Researcher: The target is a LIM zinc-binding domain-containing protein from Thermoproteaceae.

Target sequence: MFDRVKSLCVKKLMPIKCPYCGSAVIEAVKSWDMPKMGYHVTHYRCKTCGGLFNHYVGRGREFVLRVGLRKKTSA

Starting minibinder: SDIGDISPEELDIYSEALIEAAENGPPDVVKLMKESLARILRHALKNGSPRMRRRARRNLRKLVRKFPDYEGFRELLAS

Modeller: All structures and binding outcomes here are predictions from models of the two proteins together, not measurements.

Researcher: The first trial puts glutamate in place of Ala17 and glycine in place of Glu23, both in the binder's first helix. How does it fare?

Modeller: It ranks far worse, and the model cannot place the binder reliably. Ala17 rested against the target's Tyr56, and Glu23 formed a salt bridge with its Lys36. Burying a charge, losing that bridge or loosening the helix with glycine could each contribute.

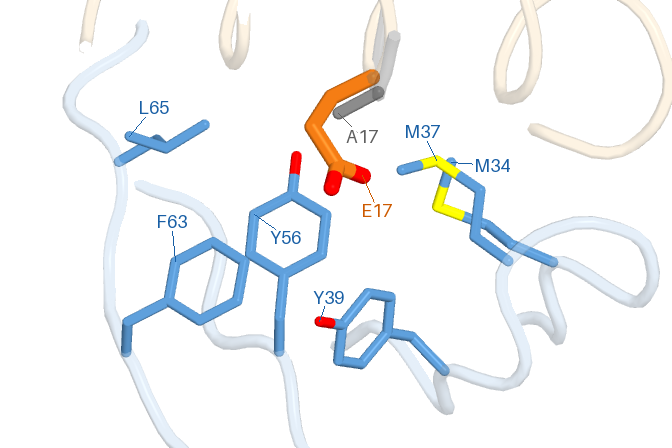
Glutamate in place of Ala17 near target Tyr56 and Phe63, with the old side chain gray, the new one orange and target residues blue. Here and below, any dashes link polar atoms that lie close in one sampled model; only those that persist from model to model count as bonds in the text.

Researcher: What about glutamate in place of Ala17, with arginine in place of Val29 in the second helix?

Modeller: That ranks worse. Glu17 hydrogen-bonds to the target's Trp32 and Tyr56, but the binder's Tyr14 and Glu20 lose hydrogen bonds to the target backbone. Arg29 keeps valine's contact with target Trp32 but loses His43. New polar contacts apparently fail to repay those losses.

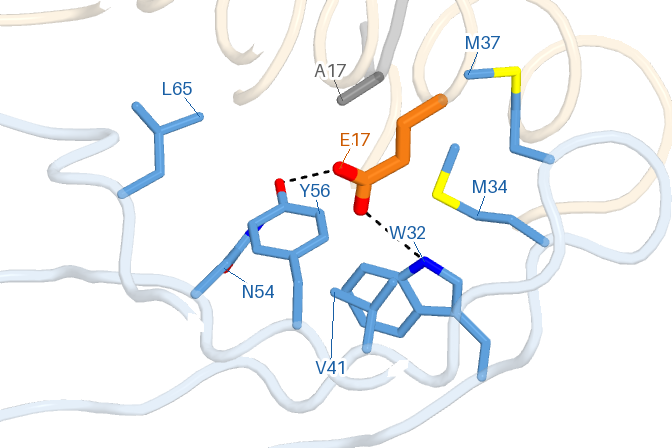
Glutamate in place of Ala17, near target Trp32, Met34 and Tyr56.

Researcher: And isoleucine in place of Ala17, alone?

Modeller: It is more likely to bind, by the model, and becomes the template for subsequent replacements. Alanine reached only target Tyr56, whereas isoleucine also meets Met34, Met37, Tyr39 and Phe63. The larger nonpolar side chain seems to fill a hydrophobic hollow that alanine left partly empty.

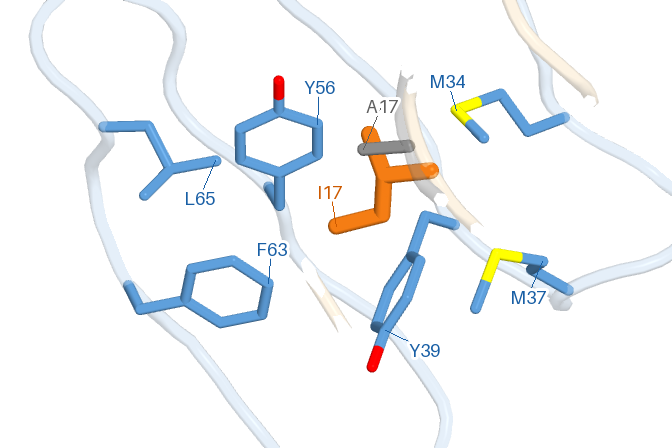
Isoleucine in place of Ala17, among target Met34, Met37, Tyr56 and Phe63.

Researcher: Next come glutamate in place of Asp2 in the opening loop, leucine in place of Ile13 in the first helix, and histidine in place of Ser36 in the second.

Modeller: The combination ranks better and is the new template. The longer Glu2 reaches target Leu69, forms a salt bridge with Arg70 and makes backbone hydrogen bonds with Arg66 and Arg70. Leu13 restores a contact with target Phe63 that Ile13 had lost. His36 gives up serine's hydrogen bond and lies against target Arg66 and Val67. No single replacement can take the credit.

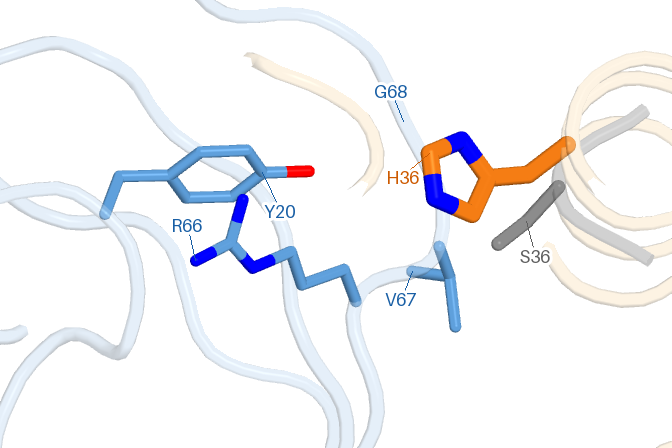
Histidine in place of Ser36, beside target Arg66, Val67 and Gly68.

Researcher: What does threonine in place of Asn24, late in the first helix, do?

Modeller: It is predicted to be neutral, so the template stays. Both side chains only graze the target around Trp32 to Pro35, probably too lightly to matter.

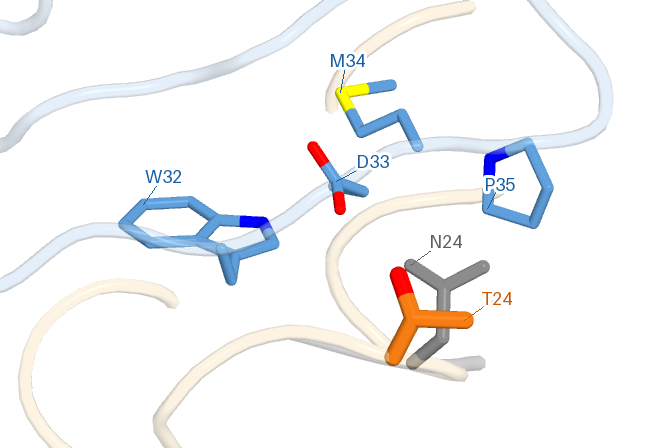
Threonine in place of Asn24, near target Trp32, Asp33 and Pro35.

Researcher: How about phenylalanine in place of Ile17 and lysine in place of Glu20?

Modeller: The binder is far less likely to bind, by the model, and its placement becomes uncertain. The ring may overfill isoleucine's hollow. Glu20 lay against target Met34 and Lys36 and hydrogen-bonded to the backbone of Lys36 and Met37. Lysine cannot accept such bonds and brings like charges together, so either replacement could be responsible.

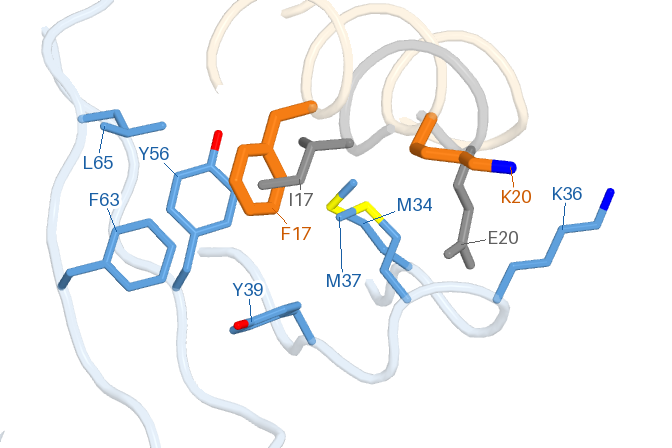
Phenylalanine in place of Ile17 and lysine in place of Glu20, near target Met34, Lys36 and Tyr56.

Researcher: Now take leucine in place of Ile3 and alanine in place of Gly4 in the opening loop, with threonine in place of Asn24.

Modeller: This ranks worse. None of these positions had much contact, but the binder's Ser1 loses a backbone hydrogen bond to target Arg66, and Glu2 leaves target Leu69. Since Thr24 was neutral alone, the loop replacements are likelier causes, perhaps through losing glycine's flexibility.

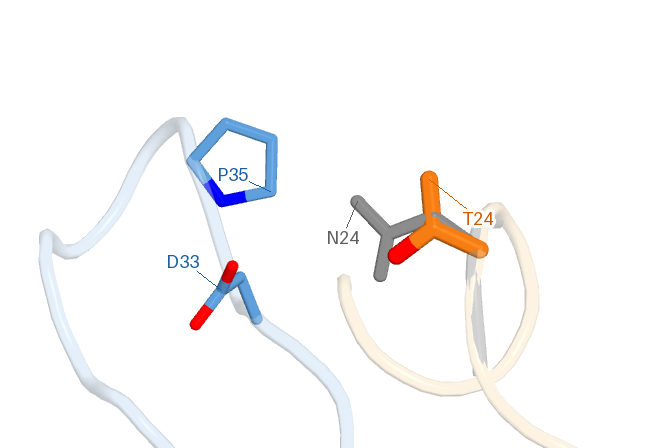
Threonine in place of Asn24, near target Asp33 and Pro35.

Researcher: And aspartate in place of Glu2, with serine in place of Val29?

Modeller: The pair is predicted to be strongly deleterious. The shorter Asp2 loses glutamate's hydrogen bonds and its salt bridge with target Arg70. Ser29 still touches target Trp32 but not His43, and a small polar group probably covers those rings less well than valine.

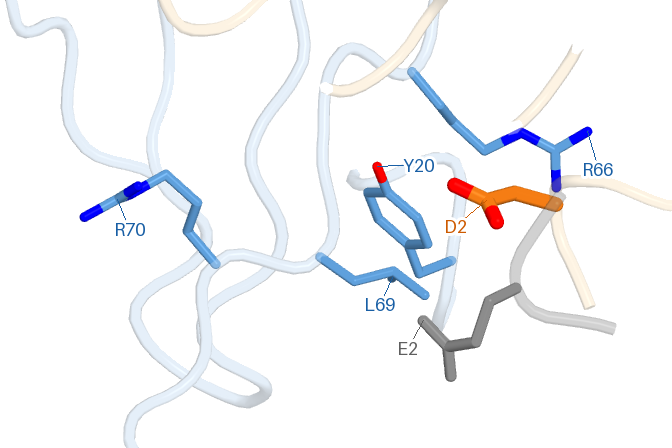
Aspartate in place of Glu2, near target Arg66, Leu69 and Arg70.

Researcher: What follows from proline in place of Glu20, and isoleucine in place of Pro26 in the loop between the first two helices?

Modeller: The design ranks far worse. Ile26 keeps proline's contacts with target Lys30 and Trp32. Pro20 touches target Met37 but loses glutamate's hydrogen bonds to the backbone, and proline tends to disrupt helices. That makes position 20 the likelier cause, though it is not isolated.

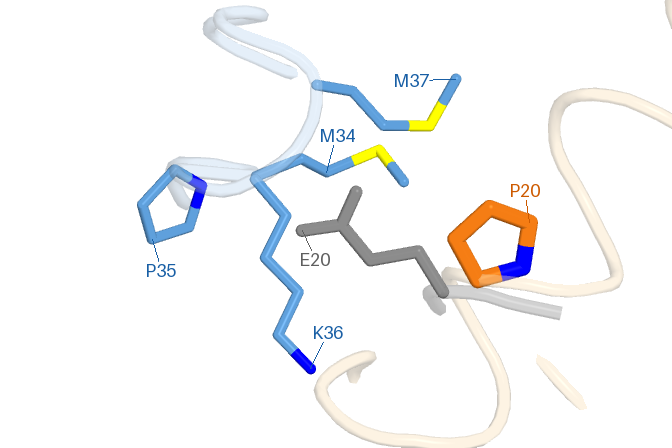
Proline in place of Glu20, beside target Met34, Lys36 and Met37.

Researcher: Suppose we have leucine in place of Ile3 and valine in place of Ile17.

Modeller: The ranking is about the same, and the template is kept. Leu3 makes no lasting contact. Val17 loses target Phe63 but retains Met34, Met37 and Tyr56, suggesting that the hollow tolerates a slightly smaller branched side chain.

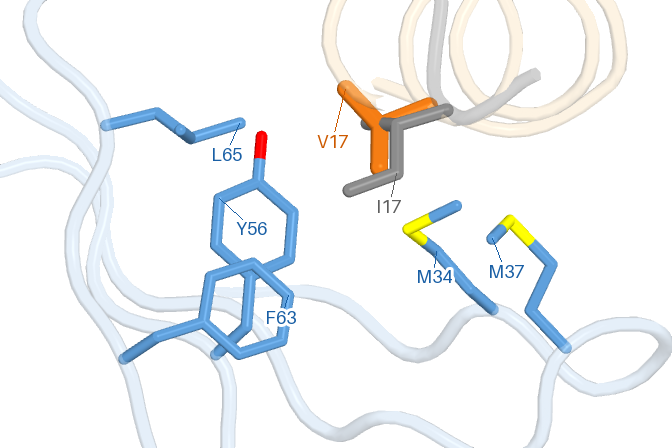
Valine in place of Ile17, among target Met34, Met37, Tyr56 and Phe63.

Researcher: What about histidine in place of Glu2, and arginine in place of Met33 in the second helix?

Modeller: Binding is far less likely, by the model, which finds no dependable arrangement. Histidine removes the negative charge that paired with target Arg70. Met33 sat against target Val67, a nonpolar setting that may suit arginine poorly. The two effects cannot be separated.

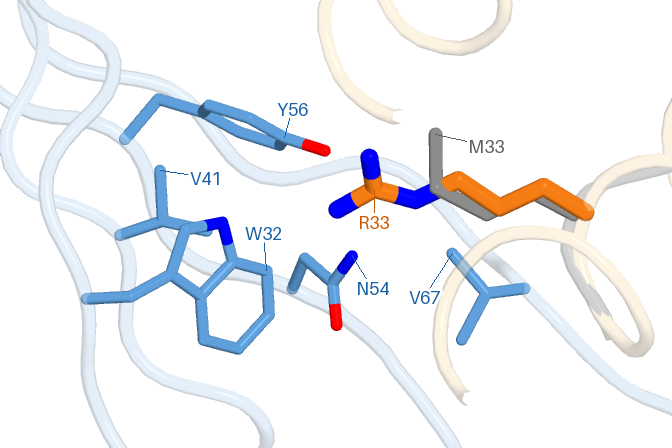
Arginine in place of Met33, with the variant laid onto the earlier pose, near target Trp32, Tyr56 and Val67.

Researcher: The next trial has leucine in place of Ile3, and arginine in place of Tyr14 in the first helix.

Modeller: It ranks better, and both replacements enter the template. Like tyrosine, Arg14 lies along target Leu65 and hydrogen-bonds to the backbone of Arg66, while Leu3 has no stable contact. The binder's Glu10 gains target Leu65, but Ser1 and Glu2 lose backbone bonds to target Arg66, and the salt bridge to Arg70 goes. These contacts do not readily explain the gain.

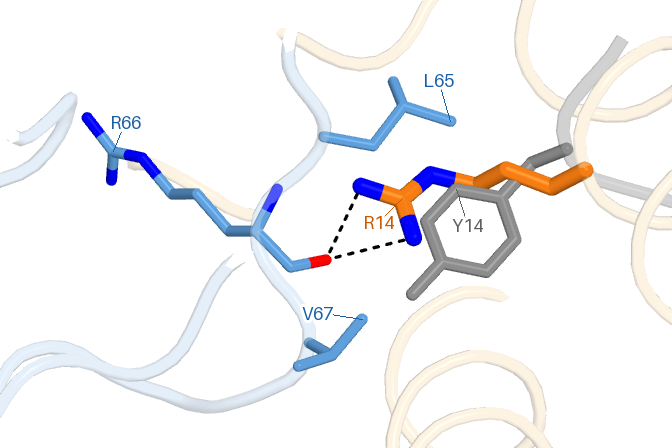
Arginine in place of Tyr14, beside target Leu65 and Arg66.

Researcher: How do isoleucine in place of Glu2 and arginine in place of Glu16, in the first helix, compare?

Modeller: Together they are predicted to be neutral and are not adopted. Glu2, which now pairs with target Arg66, gives way to a nonpolar contact with that residue. Arg16 touches target Met37 as glutamate did, probably through its carbon chain. Neither negative charge looks essential here.

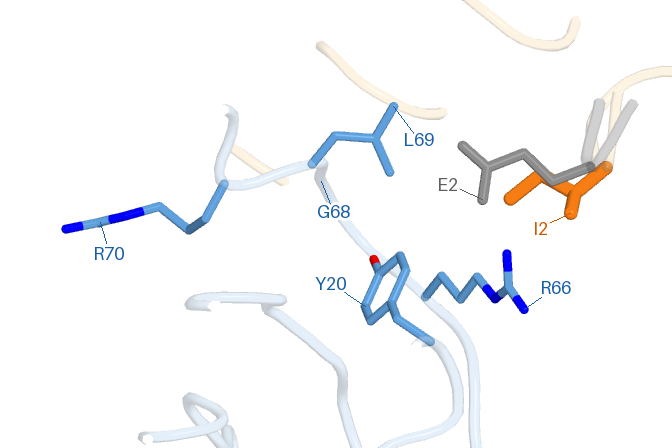
Isoleucine in place of Glu2, near target Arg66 and Leu69.

Researcher: Consider proline in place of Leu13, serine in place of Arg14 and valine in place of Asn24.

Modeller: That ranks far worse. The binder shifts, and positions 13 and 14 lose hold of target Phe63, Leu65 and Arg66. Val24 gains a backbone hydrogen bond with target Trp32 and touches Met34, but Glu20 loses its bonds to the target backbone. Proline may distort the helix, and serine is probably too short to substitute for arginine.

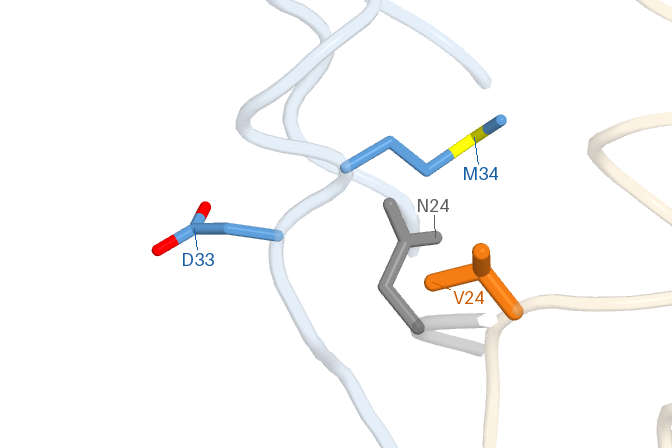
Valine in place of Asn24, with the old binder laid onto the new pose, near target Asp33 and Met34.

Researcher: And phenylalanine in place of Glu10, early in the first helix?

Modeller: It ranks about level, leaving the template unchanged. Either side chain touches target Leu65. The opening loop regains its bonds to target Arg66 and Arg70 without a predicted benefit, so they may count for little.

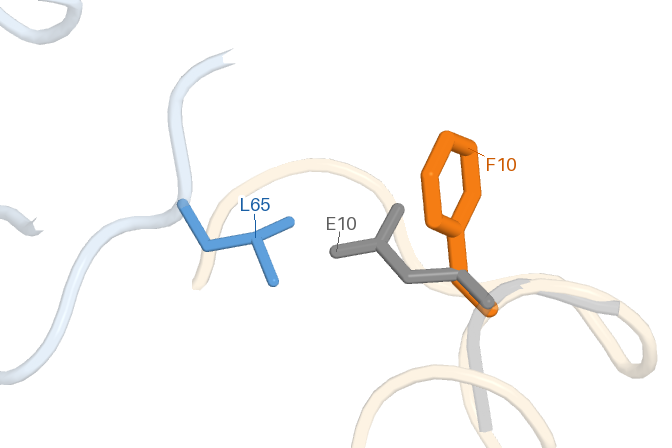
Phenylalanine in place of Glu10, beside target Leu65.

Researcher: What happens with asparagine in place of Glu16 and leucine in place of Glu23?

Modeller: They are predicted to be highly deleterious, with no trustworthy placement of the binder. Asparagine is shorter than the glutamate that reached target Met37, and leucine cannot form the salt bridge with target Lys36. Both variants lacking Glu23 fare very poorly, which hints that the bridge matters, though each carries another replacement.

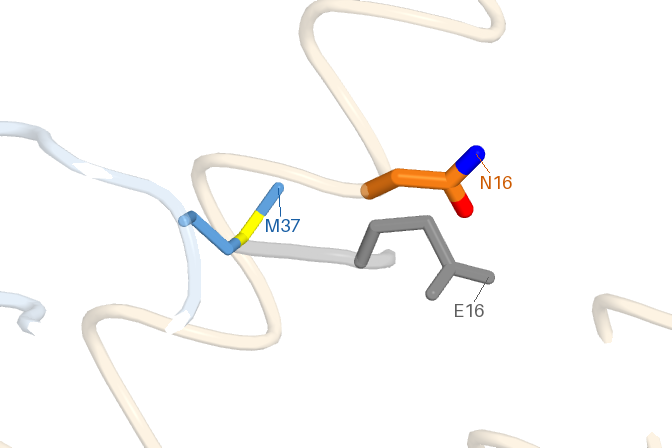
Asparagine in place of Glu16, beside target Met37.

Researcher: What of glycine in place of Pro26?

Modeller: By the model, it is less likely to bind. Proline's ring rested on target Lys30 and Trp32, whereas glycine only brushes Lys30. The binder's Asp28 also loses its salt bridge to that lysine, so proline probably supplies both contact surface and loop rigidity.

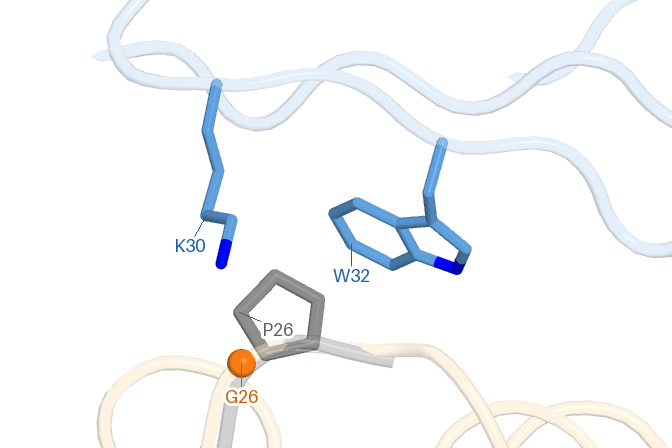
Glycine in place of Pro26, near target Lys30 and Trp32.

Researcher: And lysine in place of both Arg14 and Glu16?

Modeller: This ranks worse. The lysines preserve the contacts with target Leu65, Arg66 and Met37, although the binder's Arg39 leaves target Leu69. The contacts offer no clear explanation.

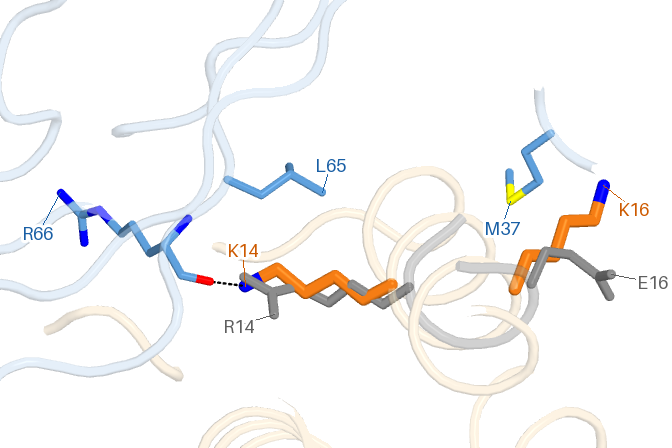
Lysine in place of Arg14 and of Glu16, near target Met37, Leu65 and Arg66.

Researcher: Which design is best overall?

Modeller: The template carrying Glu2, Leu3, Leu13, Arg14, Ile17 and His36. It ranks far better than the start, and its predicted interface is confident.

Final sequence: SELGDISPEELDLRSEILIEAAENGPPDVVKLMKEHLARILRHALKNGSPRMRRRARRNLRKLVRKFPDYEGFRELLAS

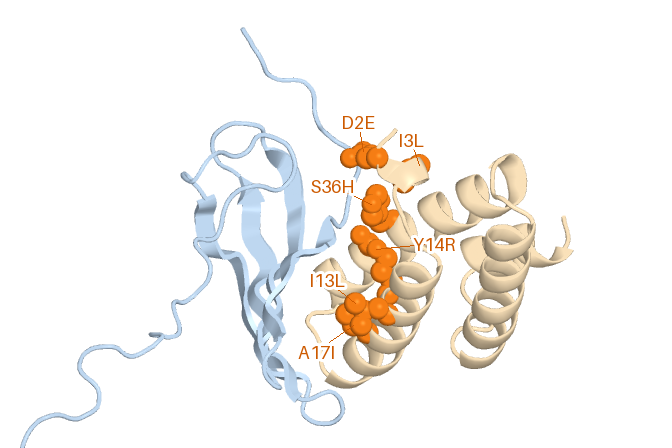
The final complex, with the target pale blue, the binder pale orange and side chains that differ from the start as orange spheres.

Researcher: So what does this target want from a binder?

Modeller: The predictions favor a branched nonpolar side chain at binder position 17, filling the space among target Met34, Met37 and Tyr56. Around it, the best design sets Leu13 against target Phe63, Val29 against Trp32 and His43, and Met33 and His36 against Val67. Position 14 appears to need a long side chain that covers target Leu65 and hydrogen-bonds to the Arg66 backbone.

They also favor keeping Glu20 for the backbone of target Lys36 and Met37, Glu23 for the charge of Lys36, and Pro26 and Asp28 beside target Lys30. Binder positions 3, 10 and 24 look more permissive.

Glycine at binder position 26 is disfavored on its own. Combined replacements also suggest avoiding charge or an aromatic ring at 17, polar residues at 29 and 33, proline within the first helix, and loss of the glutamates at 20 and 23.